User: My target is a bacterial PIG-L family deacetylase: MNEPMRVLVLSPHTDDGEFGCGGTIAKLIAGGHDVHYVAFSAAEKSVPDDLPSDILRTEVIAATGILSIPRENLRVLDFEVRDFPRLRQDILEVMVQLQQELDPQVVFLPSTSDTHQDHQTVSAEGFRAFKRTTLLGYELPWNNLTFTTGAFALLEQDHVELKIAALAAYESQADRSYSSPEFIRSLARVRGTQVGAEYAETFEAIRYIF

The starting design is a 68-residue minibinder: SELDKKEEARANTEEELQAMKSAIERFIARYGSSEESQKILFDHLDKVKERNRKLREEIKERQAARRQ

Predicted complex (target, then binder):
């Protein structure tokens, strides 16, 4: 790509965006693109009782920093986890403001097949808010009963290692099996195989404008 | 000014940079990491630190120019 793009990553909860497209984020930033990351919730109810309830707000700064997302491009909102369907209109209004402010050329968000209600809300409202924008739906395998692998970002080893390190910064979430370096690297290997590359991340092409 | 505060917020603080380094070190301790992977991670952190240093220098120059 010859010109810098404005890219927006929509993460329903902190870490979703890094898991779905952390390697792609690292690649885009290395390519000189302007990447913005918006988490709609810090998932305070998902924090173990022996840790501060807002620890994910600290962890997302470290994680996005490892991916080289500029600090000013990080936004962490406070929509309540598992309540996004009720808050749909407010979530849409935030996205309308993001469109006006950023005018992104590409938006990454959860795929249309994600089964989590908060992810579904972000995906559906993103389709409404970003009417003239390429929309790529990232996979979260534990939430995807089906997934259409329609677009691929080819990754190099350093992109994958940065994704792994960024996700590991969420230490409050370390007990999840899908946070392991082995799982993350293996998923990237599986997707790379589909397109003749060592590593890839895959996306649903919800809308592609070239 | 509000603009000056906004511009200063563009860079990671030294505390945030240390948190990134510490998170990488704890990751390596928890999972192990090859020499190649460690080089990737620490070389990258150095690039982030340099980018932040340049941004802070640039902000100071703009602030000084506005006072003239």
């Amino acid at each position: 790509m010859n010109e810098p793009m404005r890219v927006l990553v929509l993460s329903p909860h902190t870490d979703d965006g890094e898991f779905g497209c952390g390697g792609t984020i690292a690649k885009l930033i290395a390519g000189g693109h302007d990447v913005h990351y918006v988490a709609f919730s810090a998932a305070e109810k998902s924090v173990p009782d022996d840790l501060p309830s807002d620890i994910l707000r600290t962890e997302v700064i470290a994680a996005t920093g490892i991916l080289s997302i500029p600090r000013e491009n990080l936004r962490v909102l406070d929509f309540e986890v598992r309540d996004f369907p009720r808050l749909r209109q407010d979530i849409l209004e935030v996205m309308v403001q993001l469109q006006q402010e950023l005018d992104p050329q590409v938006v990454f968000l959860p795929s249309t097949s994600d089964t989590h209600q908060d992810h579904q809300t972000v995906s559906a409202e993103g389709f409404r808010a970003f009417k003239r924008t390429t929309l790529l739906g990232y996979e979260l395998p534990w939430n995807n009963l089906t997934f259409t692998t329609g677009a691929f970002a080819l990754l190099e080893q350093d992109h994958v290692e940065l994704k792994i390190a960024a996700l590991a910064a969420y230490e409050s979430q370390a007990d999840r099996s899908y946070s392991s370096p082995e799982f993350i690297r293996s998923l990237a290997r599986v997707r790379g195989t589909q397109v003749g590359a060592e590593y890839a991340e895959t996306f649903e092409a919800i809308r592609y404008i070239f | 000014s509000e603009l000056d505060k906004k511009e200063e917020a563009r860079a990671n603080t030294e505390e945030e940079l240390q948190a990134m380094k510490s998170a990488i070190e704890r990751f390596i301790a928890r999972y192990g990491s090859s020499e190649e992977s460690q080089k990737i991670l620490f070389d990258h952190l150095d690039k982030v630190k340099e980018r932040n240093r340049k941004l802070r220098e640039e902000i100071k120059e703009r602030q000084a120019a506005r006072r003239q």

How does it sit on the target?

Advisor: Mainly through its second and third helices. On helix 2, binder M20 and I24 cover target G65 and I66, while A23, F27 and Y31 lie against target I164, A168, A169 and P181. On helix 3, S37, I40 and L41 gather around target E161, and H44 and R51 hydrogen-bond to target S68. Binder R10, E16 and R26 form salt bridges with target E72, R71 and E171, respectively. All structures and outcomes here come from computed models of the interface, not from measurements.

User: What happens with R10H and A23F?

Advisor: Predicted binding is much weaker, so the starting design remains the baseline. On helix 1, H10 trades the salt bridge to target E72 for a hydrogen bond. Where A23 touches only target A169, F23 also reaches I66, A165 and A168, but binder E16, R26 and F27 each lose some packing. The ring may be too bulky, though either mutation could be responsible.

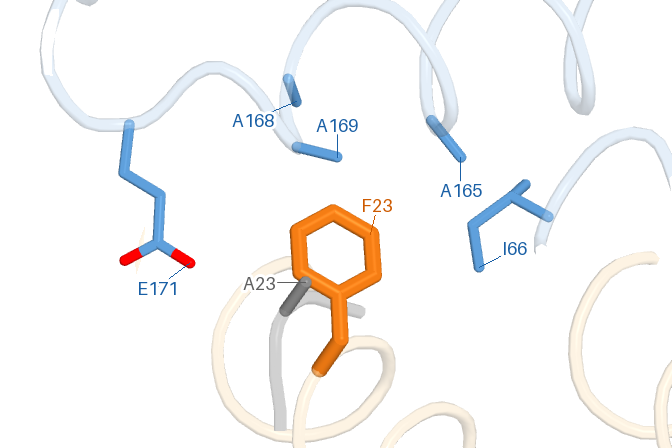
A23F beside target I66, A165, A168, A169 and E171, with the old side chain gray, the new one orange and target residues blue. Only one of the repeated predictions is pictured each time, with dashes for its possible hydrogen bonds; a bond that most other predictions lack is treated as absent in the text.

User: And R10H with L41Q?

Advisor: This mutant is far inferior by the score and is dropped. H10 has no stable partner, and Q41 keeps only target A165 from leucine's contacts with E161, L162 and A165. The binder shifts, and its E16 loses the salt bridge to target R71. A polar amide plausibly suits this largely nonpolar spot less than leucine does.

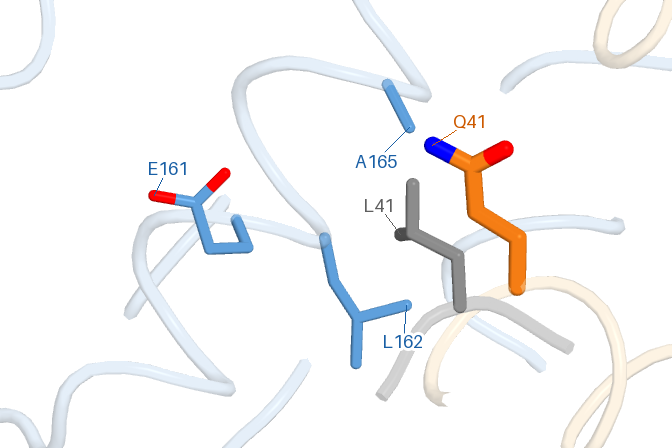
L41Q with target E161, L162 and A165.

User: What about A11V alone?

Advisor: It is a better predicted binder and becomes the baseline. This loop residue only grazes target R71 as either alanine or valine. The gains lie elsewhere: binder N12 now rests against target R71, and M20 reaches target A62. The branched side chain may help indirectly by steadying the loop.

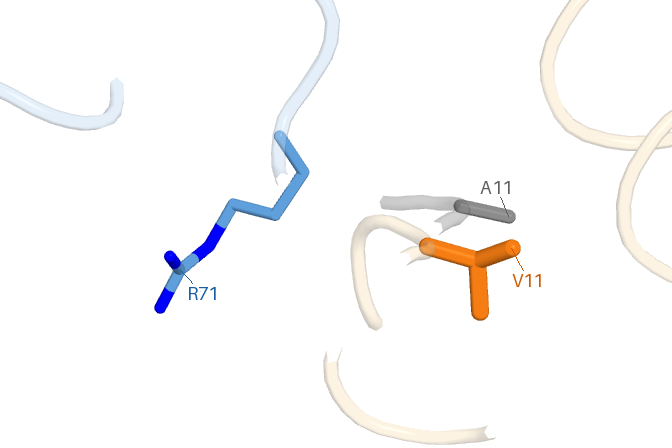
A11V near target R71.

User: How do E16Y and I40N fare?

Advisor: They leave predicted binding much weaker, and neither is kept. Y16 hydrogen-bonds to the backbone of target G65 and I69 but gives up the salt bridge to R71. N40 merely brushes target E161, where isoleucine lies against Q157, D158 and E161. The binder moves, and R10 loses target E72 too. The new hydrogen bonds apparently cannot repay the lost charge pairs and packing.

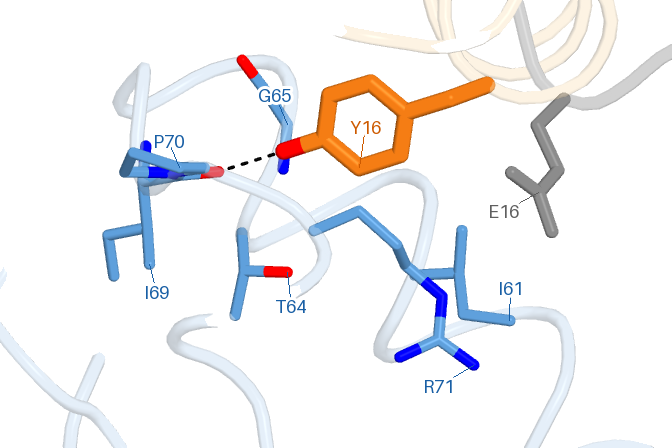
E16Y among target I61, T64, G65, I69, P70 and R71.

User: What do R10M and A23D do?

Advisor: The mutant is a far poorer predicted binder, so the baseline stands. M10 loses hold of target E72, and D23 leaves target A169 to skim A62 and I66. The binder is displaced, costing its N12, E16 and M20 some packing. Putting a carboxylate against a nonpolar surface is probably costly, although this pair does not separate the two effects.

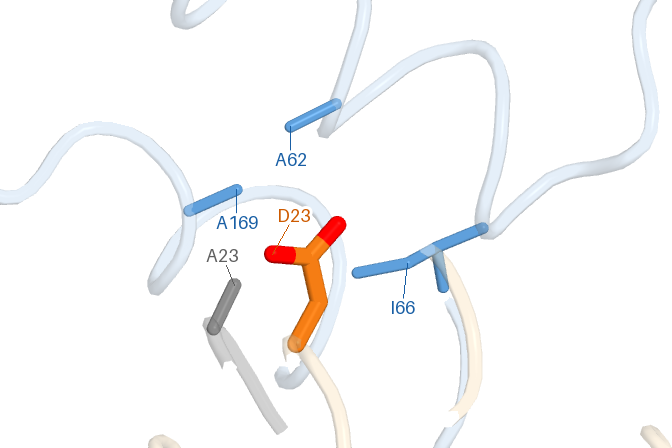
A23D with target A62, I66 and A169.

User: And E61R in the binder?

Advisor: Predicted binding is essentially unchanged, and the mutation is not carried forward. Far along helix 3, neither side chain has a lasting contact with the target, which probably explains why reversing the charge matters so little.

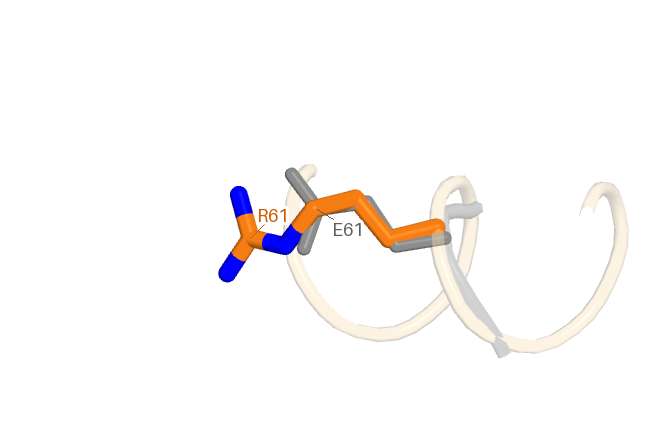
E61R, with no target residue close enough to be drawn.

User: What about R10M with H44N?

Advisor: This pair is superior by the score and joins A11V in the baseline. M10 gives up the salt bridge but here stays against target E72, and their backbones hydrogen-bond. N44 preserves histidine's hydrogen bonds to target S68 and the I66 backbone, along with its packing against L162. Binder V48 gains contact with target S68, perhaps because the smaller asparagine lets helix 3 settle closer. Neither mutation can take sole credit, but A23D now looks the likelier cause of the earlier loss with R10M.

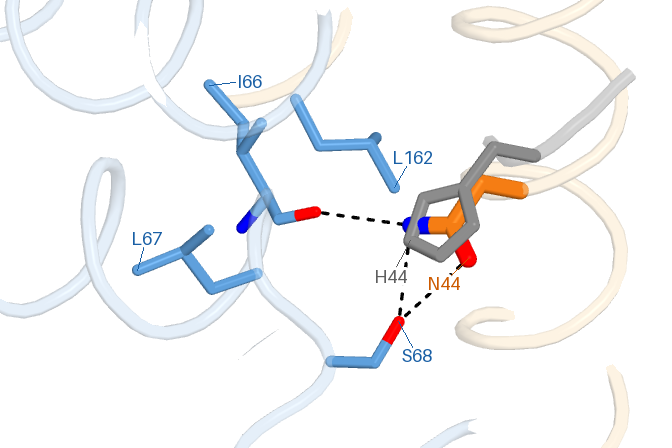
H44N beside target I66, L67, S68 and L162.

User: How does M20G with R26K compare?

Advisor: Predicted binding is much weaker, and both are discarded. M20 spreads across target A62, G65 and I66, whereas G20 hardly reaches A62. K26 retains the salt bridge to target E171 without arginine's packing, while binder F27 loses target P181 and S37 loses target E161. Glycine removes a nonpolar side chain and tends to destabilize helices, making it the main suspect.

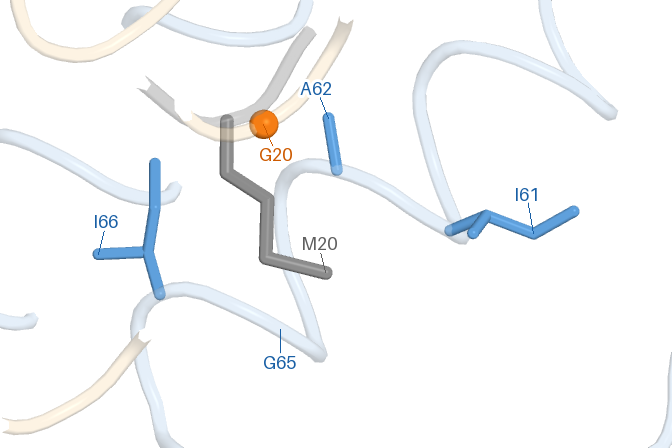
M20G facing target I61, A62, G65 and I66.

User: What comes of Y31A and I40L?

Advisor: By the score, the result is far inferior, so the baseline holds. A31 is too short to reach target P181 as tyrosine does, and binder F27 loses that contact too. L40 keeps target D158 but exchanges E161 for L162, while binder S37 and V48 lose packing. Uncovering the proline, changing the branching at position 40, or both may be to blame.

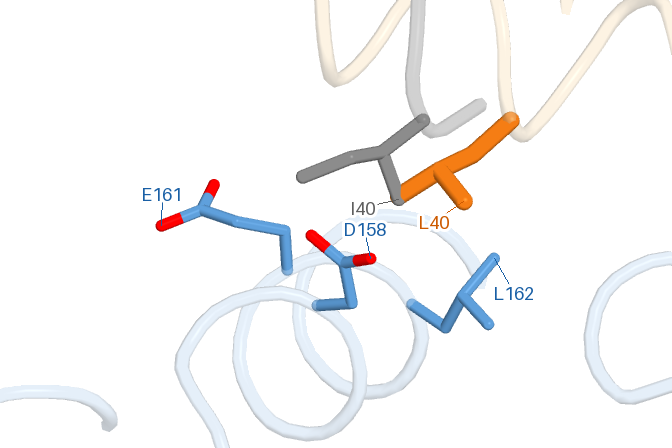
I40L with target D158, E161 and L162.

User: And F27T with R51E?

Advisor: That mutant is a poorer predicted binder and is set aside. F27 lies against target I164, A168 and P181, while the small, polar T27 only skims I164, A165 and A168. E51 loses arginine's hydrogen bond to the target S68 backbone and its contact with P70. Both mutations remove interactions, so both may contribute.

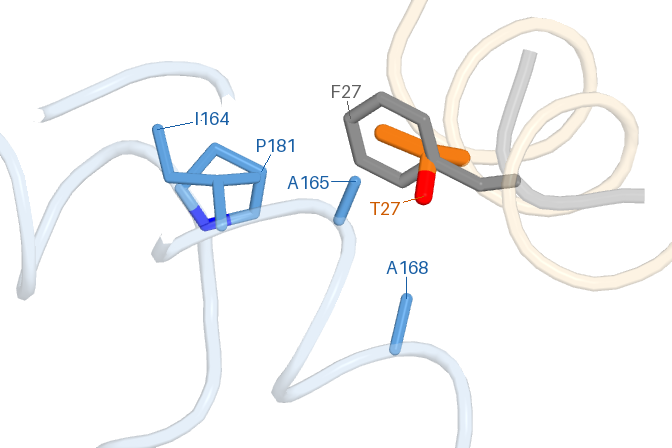
F27T near target I164, A165, A168 and P181.

User: What about N12F with F27L?

Advisor: Predicted binding is stronger, and both enter the baseline. In the loop, N12 touches only target R71, whereas F12 also covers I61 and G65. L27 keeps target I164 and A168 and swaps P181 for A165. Binder Y31 gains target S180, although I24 loses target I66. The new ring plausibly extends the nonpolar interface while leucine fills its site adequately, but their separate effects are unknown.

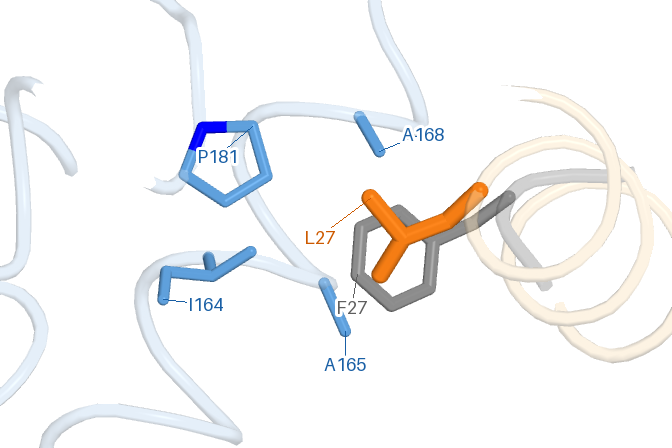
F27L near target I164, A165, A168 and P181.

User: How do M20L and N44H turn out?

Advisor: They are inferior by the score and are not kept. L20 touches target A62, G65 and I66 just as methionine does, and H44 has the same partners as asparagine. The visible loss is binder V48 against target S68, the contact that appears alongside H44N. That fits a preference for asparagine, although leucine's different shape could also matter.

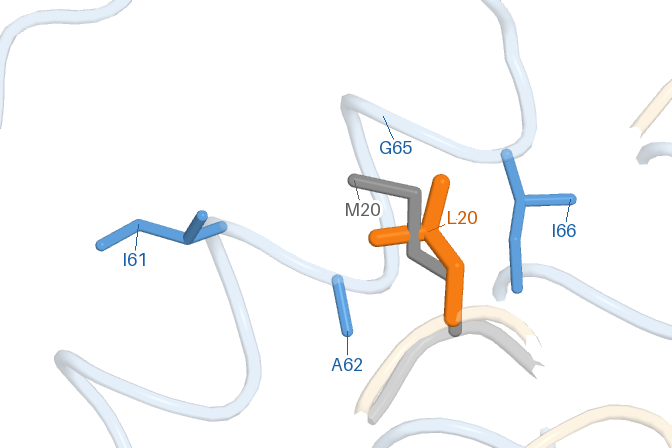
M20L facing target I61, A62, G65 and I66.

User: What does L55M do?

Advisor: The mutant is about level with the baseline by the score, so L55 stays. At this helix 3 position either side chain only grazes target E72, leaving little apparent room for a gain or loss.

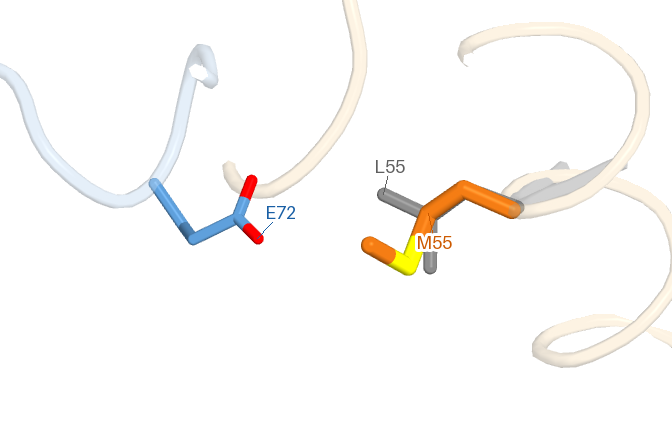
L55M near target E72.

User: And A9G with S33L?

Advisor: Predicted binding hardly moves, and neither is adopted. Position 9, on helix 1, just brushes target R71 before and after. In a loop, S33 has no regular partner, and L33 makes only glancing contact with target R185. Both positions seem peripheral.

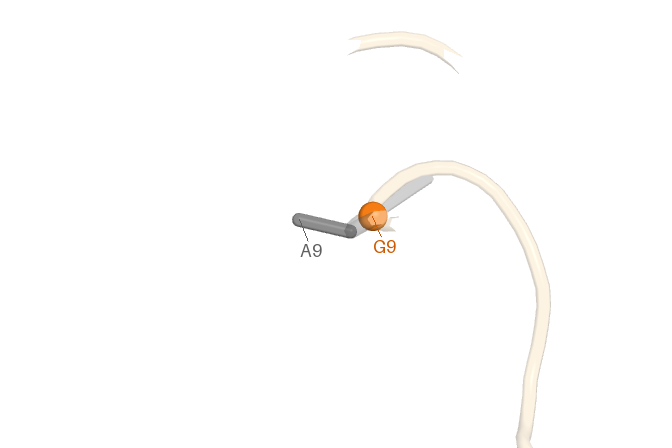
A9G, with no target residue close enough to be drawn.

User: How about E36M?

Advisor: It is a comparable predicted binder, and the baseline is unchanged. Glutamate and methionine alike scarcely reach target Q157 from helix 3, so the added nonpolar surface probably has nothing to bury itself against.

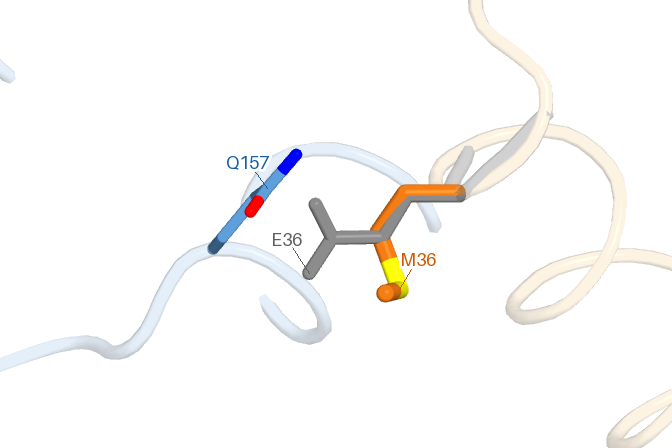
E36M near target Q157.

User: What happens with R26K and Y31W?

Advisor: There is no clear difference by the score, so R26 and Y31 remain. K26 keeps both the packing and the salt bridge with target E171, and W31 covers target S180 and P181 as tyrosine does. Conserving the positive charge and the aromatic ring appears sufficient, which also points to M20G as the cause of the earlier loss with R26K.

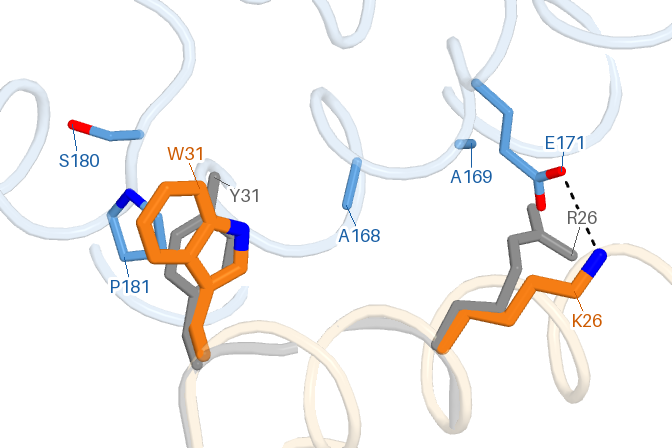
Y31W and R26K with target A168, A169, E171, S180 and P181.

User: Which design is best overall?

Advisor: The baseline carrying R10M, A11V, N12F, F27L and H44N. Its predicted binding is much stronger than the starting design's, and its interface is modelled with confidence.

Its sequence is: SELDKKEEAMVFTEEELQAMKSAIERLIARYGSSEESQKILFDNLDKVKERNRKLREEIKERQAARRQ

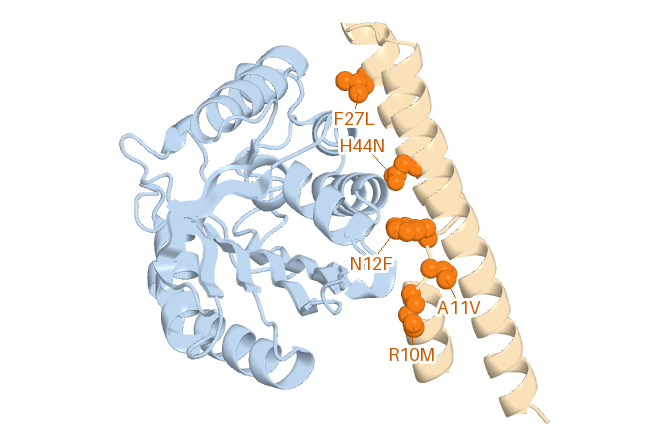
The final complex, with the target pale blue, the binder pale orange and side chains that differ from the start as orange spheres.

User: So what does this target want from a binder?

Advisor: The predictions favor well-fitted nonpolar side chains bordered by polar contacts, though most mutations come in pairs, so individual preferences are inferences. On helix 2, that means methionine at 20 over target A62, G65 and I66, a small alanine at 23 against target A169, leucine or phenylalanine at 27 on target I164 and A168, and an aromatic ring at 31 over target P181. In the preceding loop, they favor valine at 11 and phenylalanine at 12, the latter covering target I61, G65 and R71.

On helix 3, they favor I40 and L41 around target E161, asparagine at 44 to hydrogen-bond with target S68 and the I66 backbone, and arginine at 51, which in the final design pairs with target E72. Binder position 16 suits an acid facing target R71, and 26 suits arginine or lysine facing target E171, while position 10 can do without its salt bridge.

The predictions disfavor designs with bulk or negative charge at 23, small residues at 20, 27 or 31, polar amides at 40 or 41, or a lost or reversed charge at 16 or 51. The mutations at peripheral positions 9, 33, 36, 55 and 61 make little predicted difference.